Scientist: The target is a DUF2190 domain-containing protein from Eubacteriales: MSKISFDGIGEVVATFTCGADVKAGQVVKASGNGAVDKCGDGERFCGVALTAEDGYAAVQVAGLVKVAAAEGVAVGWNKLLADGTGGVKKDSASPATGGDYLVISVDSDGAVVRL

The starting nanobody, numbered sequentially along its chain, is: QVQLVESGGGLVQAGGSLRLSCAASGFTDRIIRMGWYRQAPGKQRELVAAIYLGDVIIYADFVKGRFTISRGNAKNTVYLQMNSLSVEDTAVYYCATITVRDIVIKQEDYWGQGTQVTVSS

Modelled complex:
């Protein structure tokens, strides 16, 4: 991580209102005009909350971000869904409903995903 | 060394104005939000106003257009212009920042020591 940084490069961040259960580092879903909420298991996500404070979240909606990832998420193209804990999991359904995301690295702390 | 330095507090008569300032220095992580909180004696600390990266501004409902948060020309400086002050605005006002480190997201909160605002009737 210290030799490669993605911070501030190609990121799109917007501020949304958020539910009280949204925490920094979690994937979130659009829940209304200018609003996000915590994703449930198996839901599509619109971005990752960078902060969550006082009913507002700064949400990254584009660029590279690290998120917790379930087993089965691998480097390359994955169809991903929220896993209900704030991370992501591979959508193995037929037909899959998850969005297509490029994963550029995976380690014990999670996966770096291009949003 | 991370520092948040508030200034501009003081004693003012009801209906008067004050301008608070907060200068943040020593931050190496990305500052996502800078804001003002206040705490009156016997009450919980409450948000007053905040400005996010990208200049999205939020205000607490009690502000009702009386206060304006803005960025200064200096990097990581914010102001709170407080107009039409009443005795209910008497409190210690704190500057606070939220940062995010690299792509491994870790939200961290930093607080100043506070500046007293006292509104006399």
């Amino acid at each position: 991580m210290s030799k490669i940084s993605f911070d501030g490069i190609g990121e799109v961040v917007a501020t949304f209102t958020c539910g009280a259960d949204v925490k920094a580092g979690q994937v979130v879903k659009a829940s209304g005009n200018g609003a996000v909420d915590k994703c449930g298991d198996g839901e599509r996500f619109c971005g990752v909350a960078l902060t969550a404070e006082d009913g507002y979240a700064a949400v990254q909606v584009a660029g590279l971000v690290k998120v917790a990832a379930a087993e089965g998420v691998a480097v390359g193209w994955n169809k991903l869904l929220a896993d209900g804990t704030g991370g992501v999991k591979k959508d193995s359904a037929s037909p899959a409903t998850g969005g297509d995301y490029l994963v550029i690295s995976v380690d014990s702390d999670g996966a770096v995903v291009r949003l | 060394q991370v520092q948040l330095v508030e200034s501009g507090g003081g004693l003012v008569q009801a209906g008067g104005s004050l301008r608070l300032s907060c200068a943040a220095s020593g931050f190496t992580d990305r500052i996502i939000r800078m804001g003002w909180y206040r705490q009156a004696p016997g009450k919980q600390r409450e948000l007053v106003a905040a400005i996010y990266l990208g200049d999205v501004i939020i205000y607490a409902d009690f502000v009702k257009g009386r206060f304006t948060i803005s960025r200064g020309n200096a990097k990581n400086t914010v102001y709170l212009q407080m107009n039409s002050l009443s005795v209910e605005d008497t409190a210690v006002y704190y500057c606070a920042t939220i940062t995010v480190r690299d792509i491994v997201i870790k939200q961290e909160d930093y607080w100043g020591q506070g500046t007293q605002v006292t509104v006399s009737s």

Colleague: All structures and binding outcomes here are computed predictions, not measurements.

Scientist: In the binder's CDR3, Q107 rests against target A24 and T51 and hydrogen-bonds to E53 and the A52 backbone. What does Q107H do?

Colleague: Predicted affinity falls, so the starting design remains the baseline. The variant has no reliable bound position. Perhaps the stiffer histidine cannot reproduce glutamine's hydrogen bonds and offers nothing in exchange.

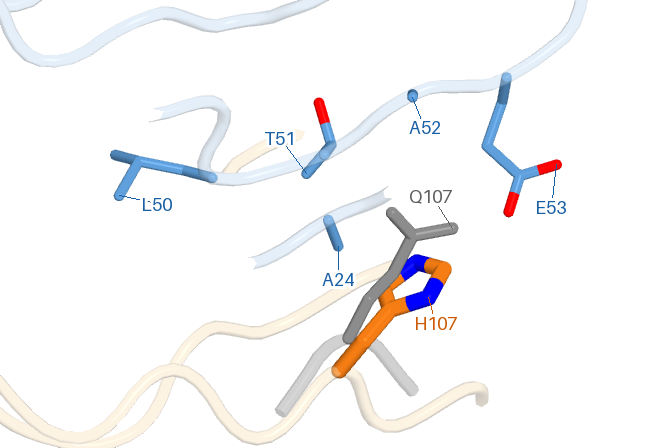
Q107H is shown with the old side chain gray, the new one orange, and target residues, including A52 and E53, blue. Each close-up shows one of several predicted models, with close polar atoms joined by dashes; a bond that most other predictions lack is treated as absent in the text.

Scientist: Binder D102, in the same loop, hydrogen-bonds to target S5. What if D102K reverses its charge?

Colleague: That is predicted to weaken binding, and the baseline stays. The complex is too uncertain to assign lysine any contacts, leaving the cause unclear.

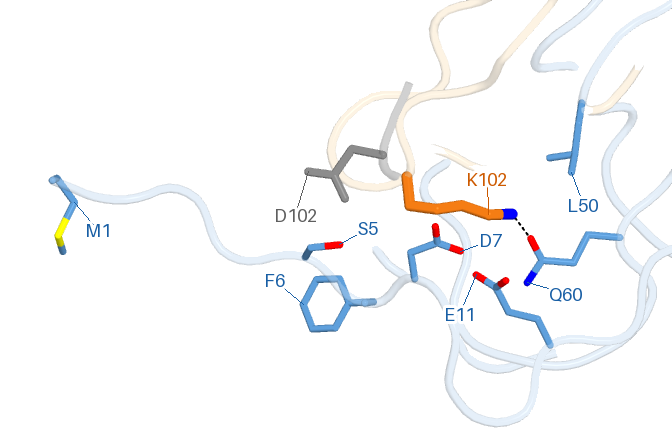
D102K is shown with target S5, D7 and E11.

Scientist: In CDR2, binder Y52 lies against target T15, Y56 and A58. How does Y52A fare?

Colleague: It is predicted to be tolerated, with no gain to carry forward. Alanine touches only T15, while the backbone of binder L53 gains a hydrogen bond to that threonine, possibly offsetting the lost ring.

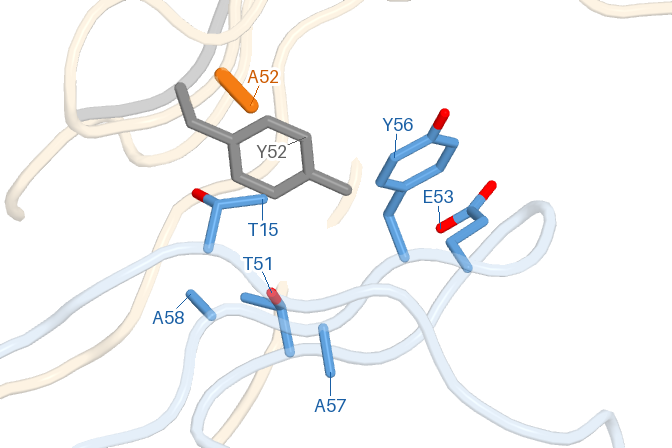
Y52A is shown with target T15, Y56 and A58.

Scientist: Binder I58, also in CDR2, contacts target Y56. What about I58Y?

Colleague: Predicted affinity falls sharply against the baseline. No dependable arrangement of the complex emerges, but a tyrosine ring may be too bulky where isoleucine fits.

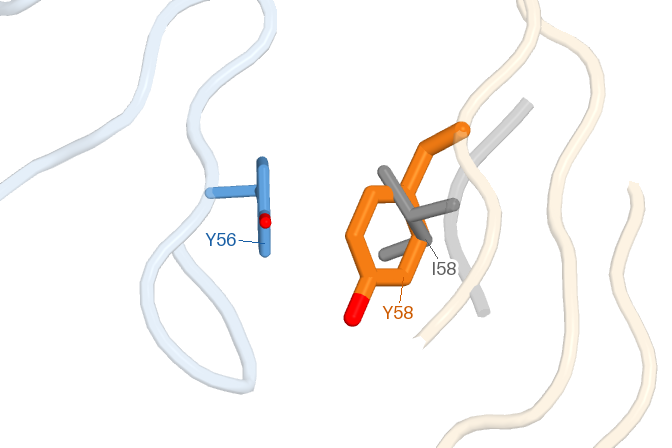
I58Y is shown beside target Y56.

Scientist: And I58W, offering target Y56 a tryptophan in place of that isoleucine?

Colleague: It is predicted to be severely damaging, so I58 stays. Its contacts are again uncertain. Together, these designs suggest that this spot suits a compact aliphatic side chain better than a large aromatic one.

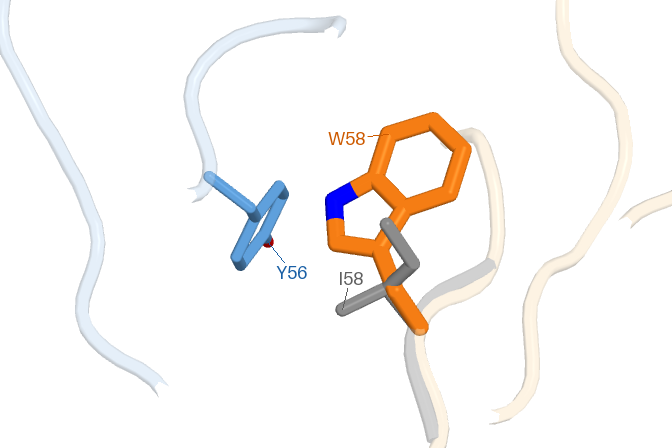
I58W is laid onto the baseline's pose beside target Y56.

Scientist: In CDR1, binder R33 forms a salt bridge with target D54, leans on E53 and hydrogen-bonds to its backbone. What happens with R33T?

Colleague: The modelled interface deteriorates, and R33 is retained. The new geometry is unresolved, but short, neutral threonine probably lacks both the reach and the charge to engage this acidic pair.

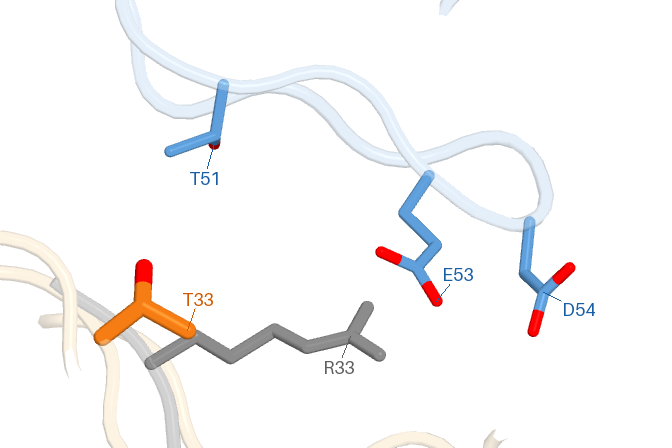
R33T is shown with target T51, E53 and D54.

Scientist: Binder V56 in CDR2 touches target T15. What does V56Y bring?

Colleague: It is predicted to destabilize the complex, so valine stays. The variant cannot be placed with confidence, though the larger ring might crowd the loop against the target's strands.

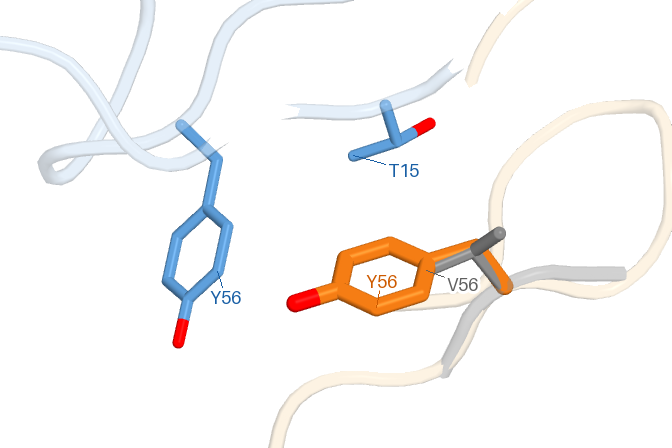
V56Y is laid onto the baseline's pose near target T15 and Y56.

Scientist: Binder G54, also in CDR2, makes no consistent contact with the target. How does G54D compare?

Colleague: Predicted affinity rises, and this design becomes the baseline. The new aspartate sits against target A14 and T15, hydrogen-bonding to both the backbone and side chain of T15. Those bonds probably anchor the loop to the strand where glycine has no side chain to offer.

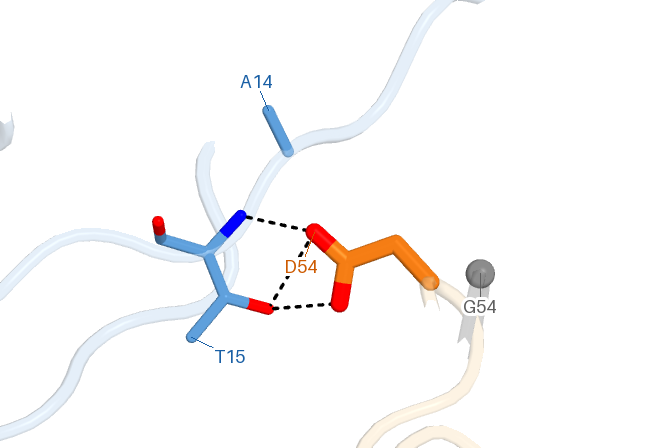
G54D is shown with target A14 and T15.

Scientist: With G54D in place, binder Q107 touches target T51 and still bonds to E53 and the A52 backbone. What about Q107Y?

Colleague: It is predicted to weaken binding and is set aside. Tyrosine contacts target A24 and hydrogen-bonds to E53, but loses T51 and A52, while binder R33 stops resting on E53. The ring apparently does not repay those losses.

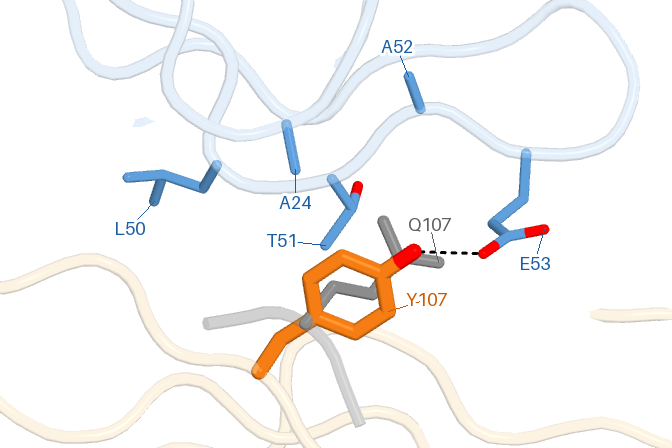
Q107Y is shown with target A24, T51, A52 and E53.

Scientist: Binder I98 in CDR3 sits against target T51 and E53. What follows from I98Y?

Colleague: Predicted affinity drops below the baseline's. Tyrosine keeps only the E53 contact. Binder D102 gains a hydrogen bond to target S5, and binder D109 no longer lies near the like-charged E53, but a poorer fit at T51 may outweigh both changes.

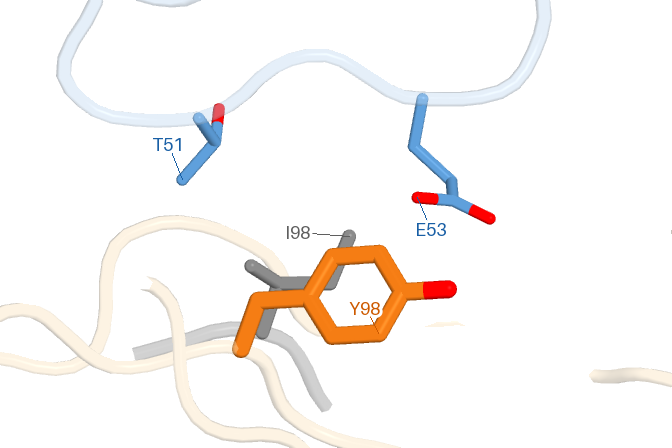
I98Y is shown with target T51 and E53.

Scientist: Back at binder Y52, what if Y52R replaces the ring covering target T15, Y56 and A58?

Colleague: The modelled interface deteriorates greatly, so tyrosine stays. There is no trustworthy geometry to inspect, but burying a positive charge against these uncharged residues could be costly.

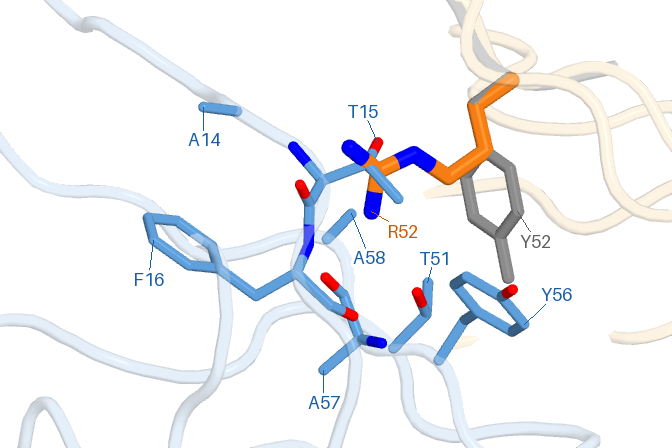
Y52R is laid onto the baseline's pose near target T15, Y56 and A58.

Scientist: And Y52A, removing the ring from those same three residues now that G54D is present?

Colleague: Predicted affinity is about level, and the baseline holds. Alanine only grazes target T15, while binder R33 gains a hydrogen bond to the target's E53 backbone. The ring seems dispensable in both backgrounds, so its loss alone is unlikely to explain the arginine result.

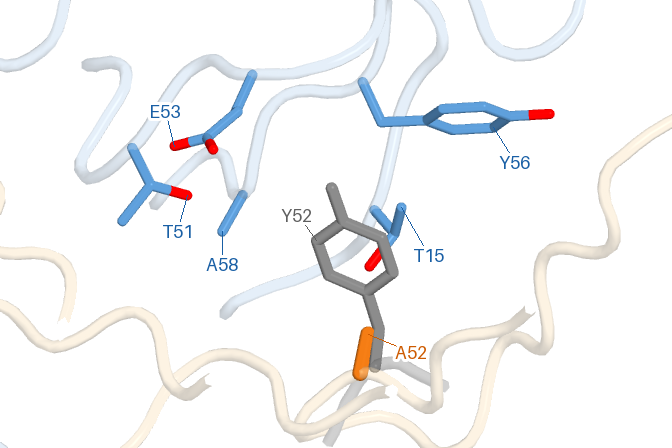
Y52A is shown with target T15, E53, Y56 and A58.

Scientist: Binder V104 in CDR3 contacts target K66. Does V104Y change anything?

Colleague: The modelled interface holds steady, and the substitution is not adopted. Tyrosine also rests on K66, and its extra bulk appears to find no additional partner.

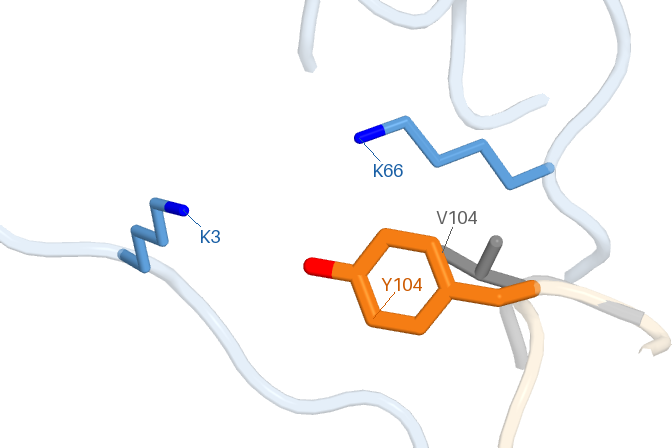
V104Y is shown with target K3 and K66.

Scientist: In that loop, binder V100 meets target L50. How does the polar substitution V100N do?

Colleague: It is predicted to be tolerated, without displacing the baseline. Asparagine keeps the L50 contact and adds a hydrogen bond to its backbone. The cost of taking an amide out of water may cancel that gain.

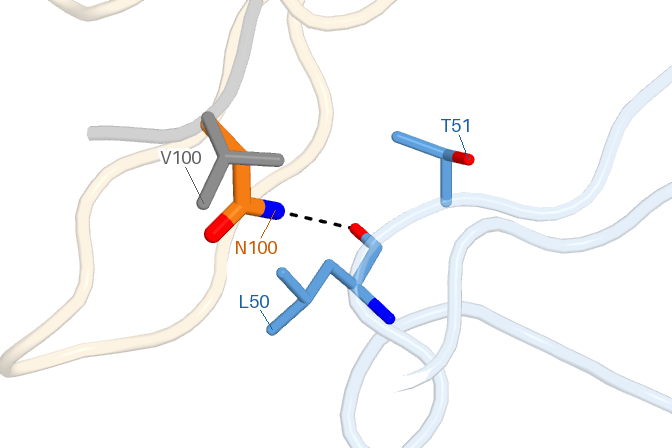
V100N is shown with target L50 and T51.

Scientist: Y52F removes just the hydroxyl from the binder's ring at target T15, Y56 and A58. What is the effect?

Colleague: Predicted binding is essentially unchanged, so Y52 remains. Phenylalanine keeps T15 and Y56 but loses A58. Binder Y37 gains a hydrogen bond to target E53, while binder R33 loses its packing there. The hydroxyl appears unnecessary.

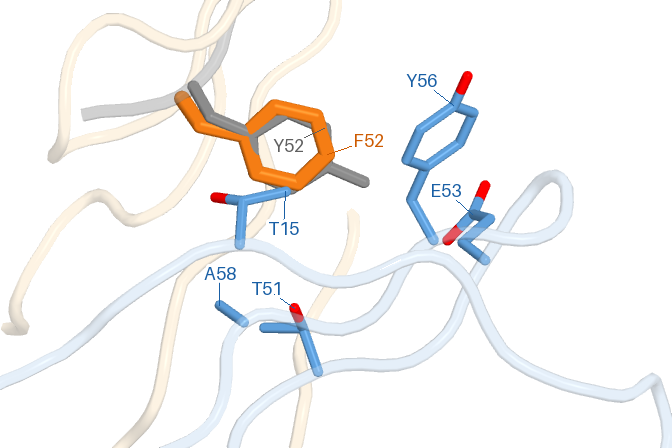
Y52F is shown with target T15, Y56 and A58.

Scientist: What about Q107R, replacing the binder glutamine that engages target T51, A52 and E53?

Colleague: It is predicted to strengthen binding, making G54D/Q107R the baseline. Arginine trades those contacts for a salt bridge with target E53, and binder R33 gains one there too. Binder Y37 loses its hydrogen bond to target D54, and binder I98 leaves T51 and E53. Charge pairing probably outweighs these losses, a compensation that tyrosine and mostly neutral histidine would not provide.

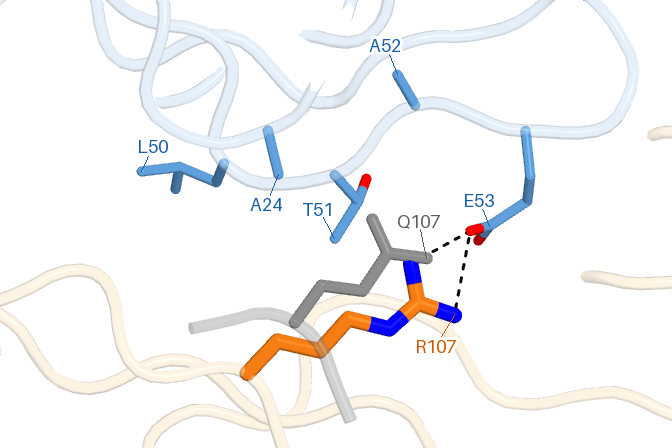
Q107R is shown with target T51, A52 and E53.

Scientist: Binder D102 now touches target D7, hydrogen-bonds to the G8 backbone and lies near the negative charges of D7 and E11. What does D102R do?

Colleague: It is predicted to stabilize the complex, and it is kept. Arginine lies against target E11 and forms a salt bridge with it, although binder I105 loses contact with target G25 and V48. Replacing repulsion with attraction is a plausible reason, but positive charge alone does not fit the D102K result. Arginine's reach and shape may matter, or the other substitutions may position the loop differently. These designs cannot separate the two.

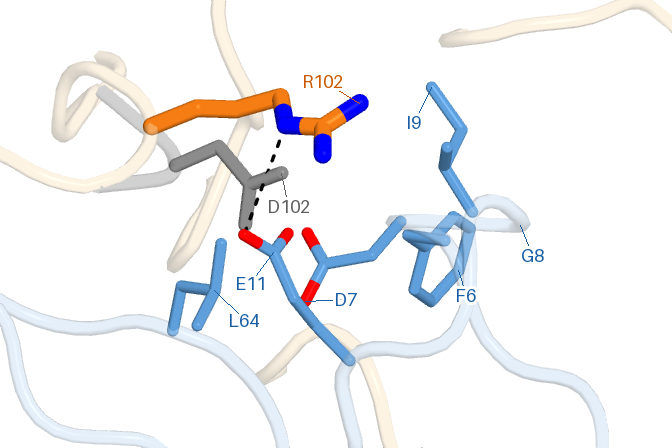
D102R is shown with target D7, G8 and E11.

Scientist: Which design ranks highest overall?

Colleague: G54D/D102R/Q107R, with a confidently modelled interface and predicted binding far stronger than the start's: QVQLVESGGGLVQAGGSLRLSCAASGFTDRIIRMGWYRQAPGKQRELVAAIYLDDVIIYADFVKGRFTISRGNAKNTVYLQMNSLSVEDTAVYYCATITVRRIVIKREDYWGQGTQVTVSS

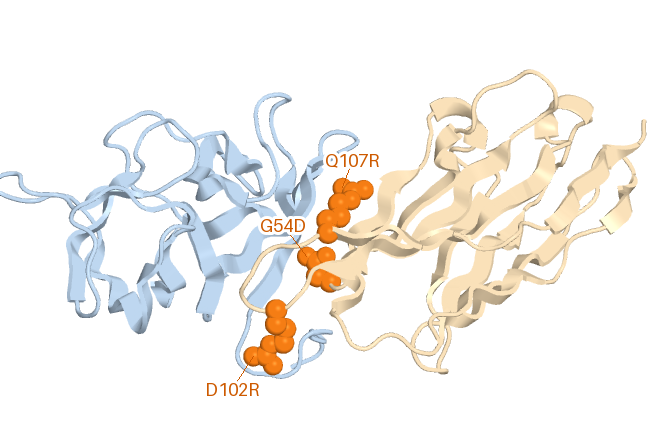
The whole complex shows the target pale blue, the binder pale orange and the G54D/D102R/Q107R side chains as orange spheres.

Scientist: So what does this target want from a binder?

Colleague: The predictions favor arginines facing two acidic patches. Binder R33 and R107 pair with target E53, and R33 also reaches target D54. Binder R30 and R102 pair with target E11. Along the strand at target A14 and T15, they favor a hydrogen-bonding aspartate at binder position 54.

Compact hydrophobic side chains supply much of the modelled packing. Binder V56 and I58 meet target Y56, and binder I105 meets L50 and V65. Binder I103 covers target L64, V65 and V112 and makes a backbone hydrogen bond with K66. R30, I103 and I105 are never varied, so their roles rest on contacts alone.

There is latitude for alanine or phenylalanine at binder position 52, asparagine at 100 and tyrosine at 104. The predictions argue most strongly against large aromatics at 58 and arginine at 52. They also disfavor tyrosine at 56, 98 or 107, histidine at 107, threonine at 33 and, at least in the starting design, lysine at 102.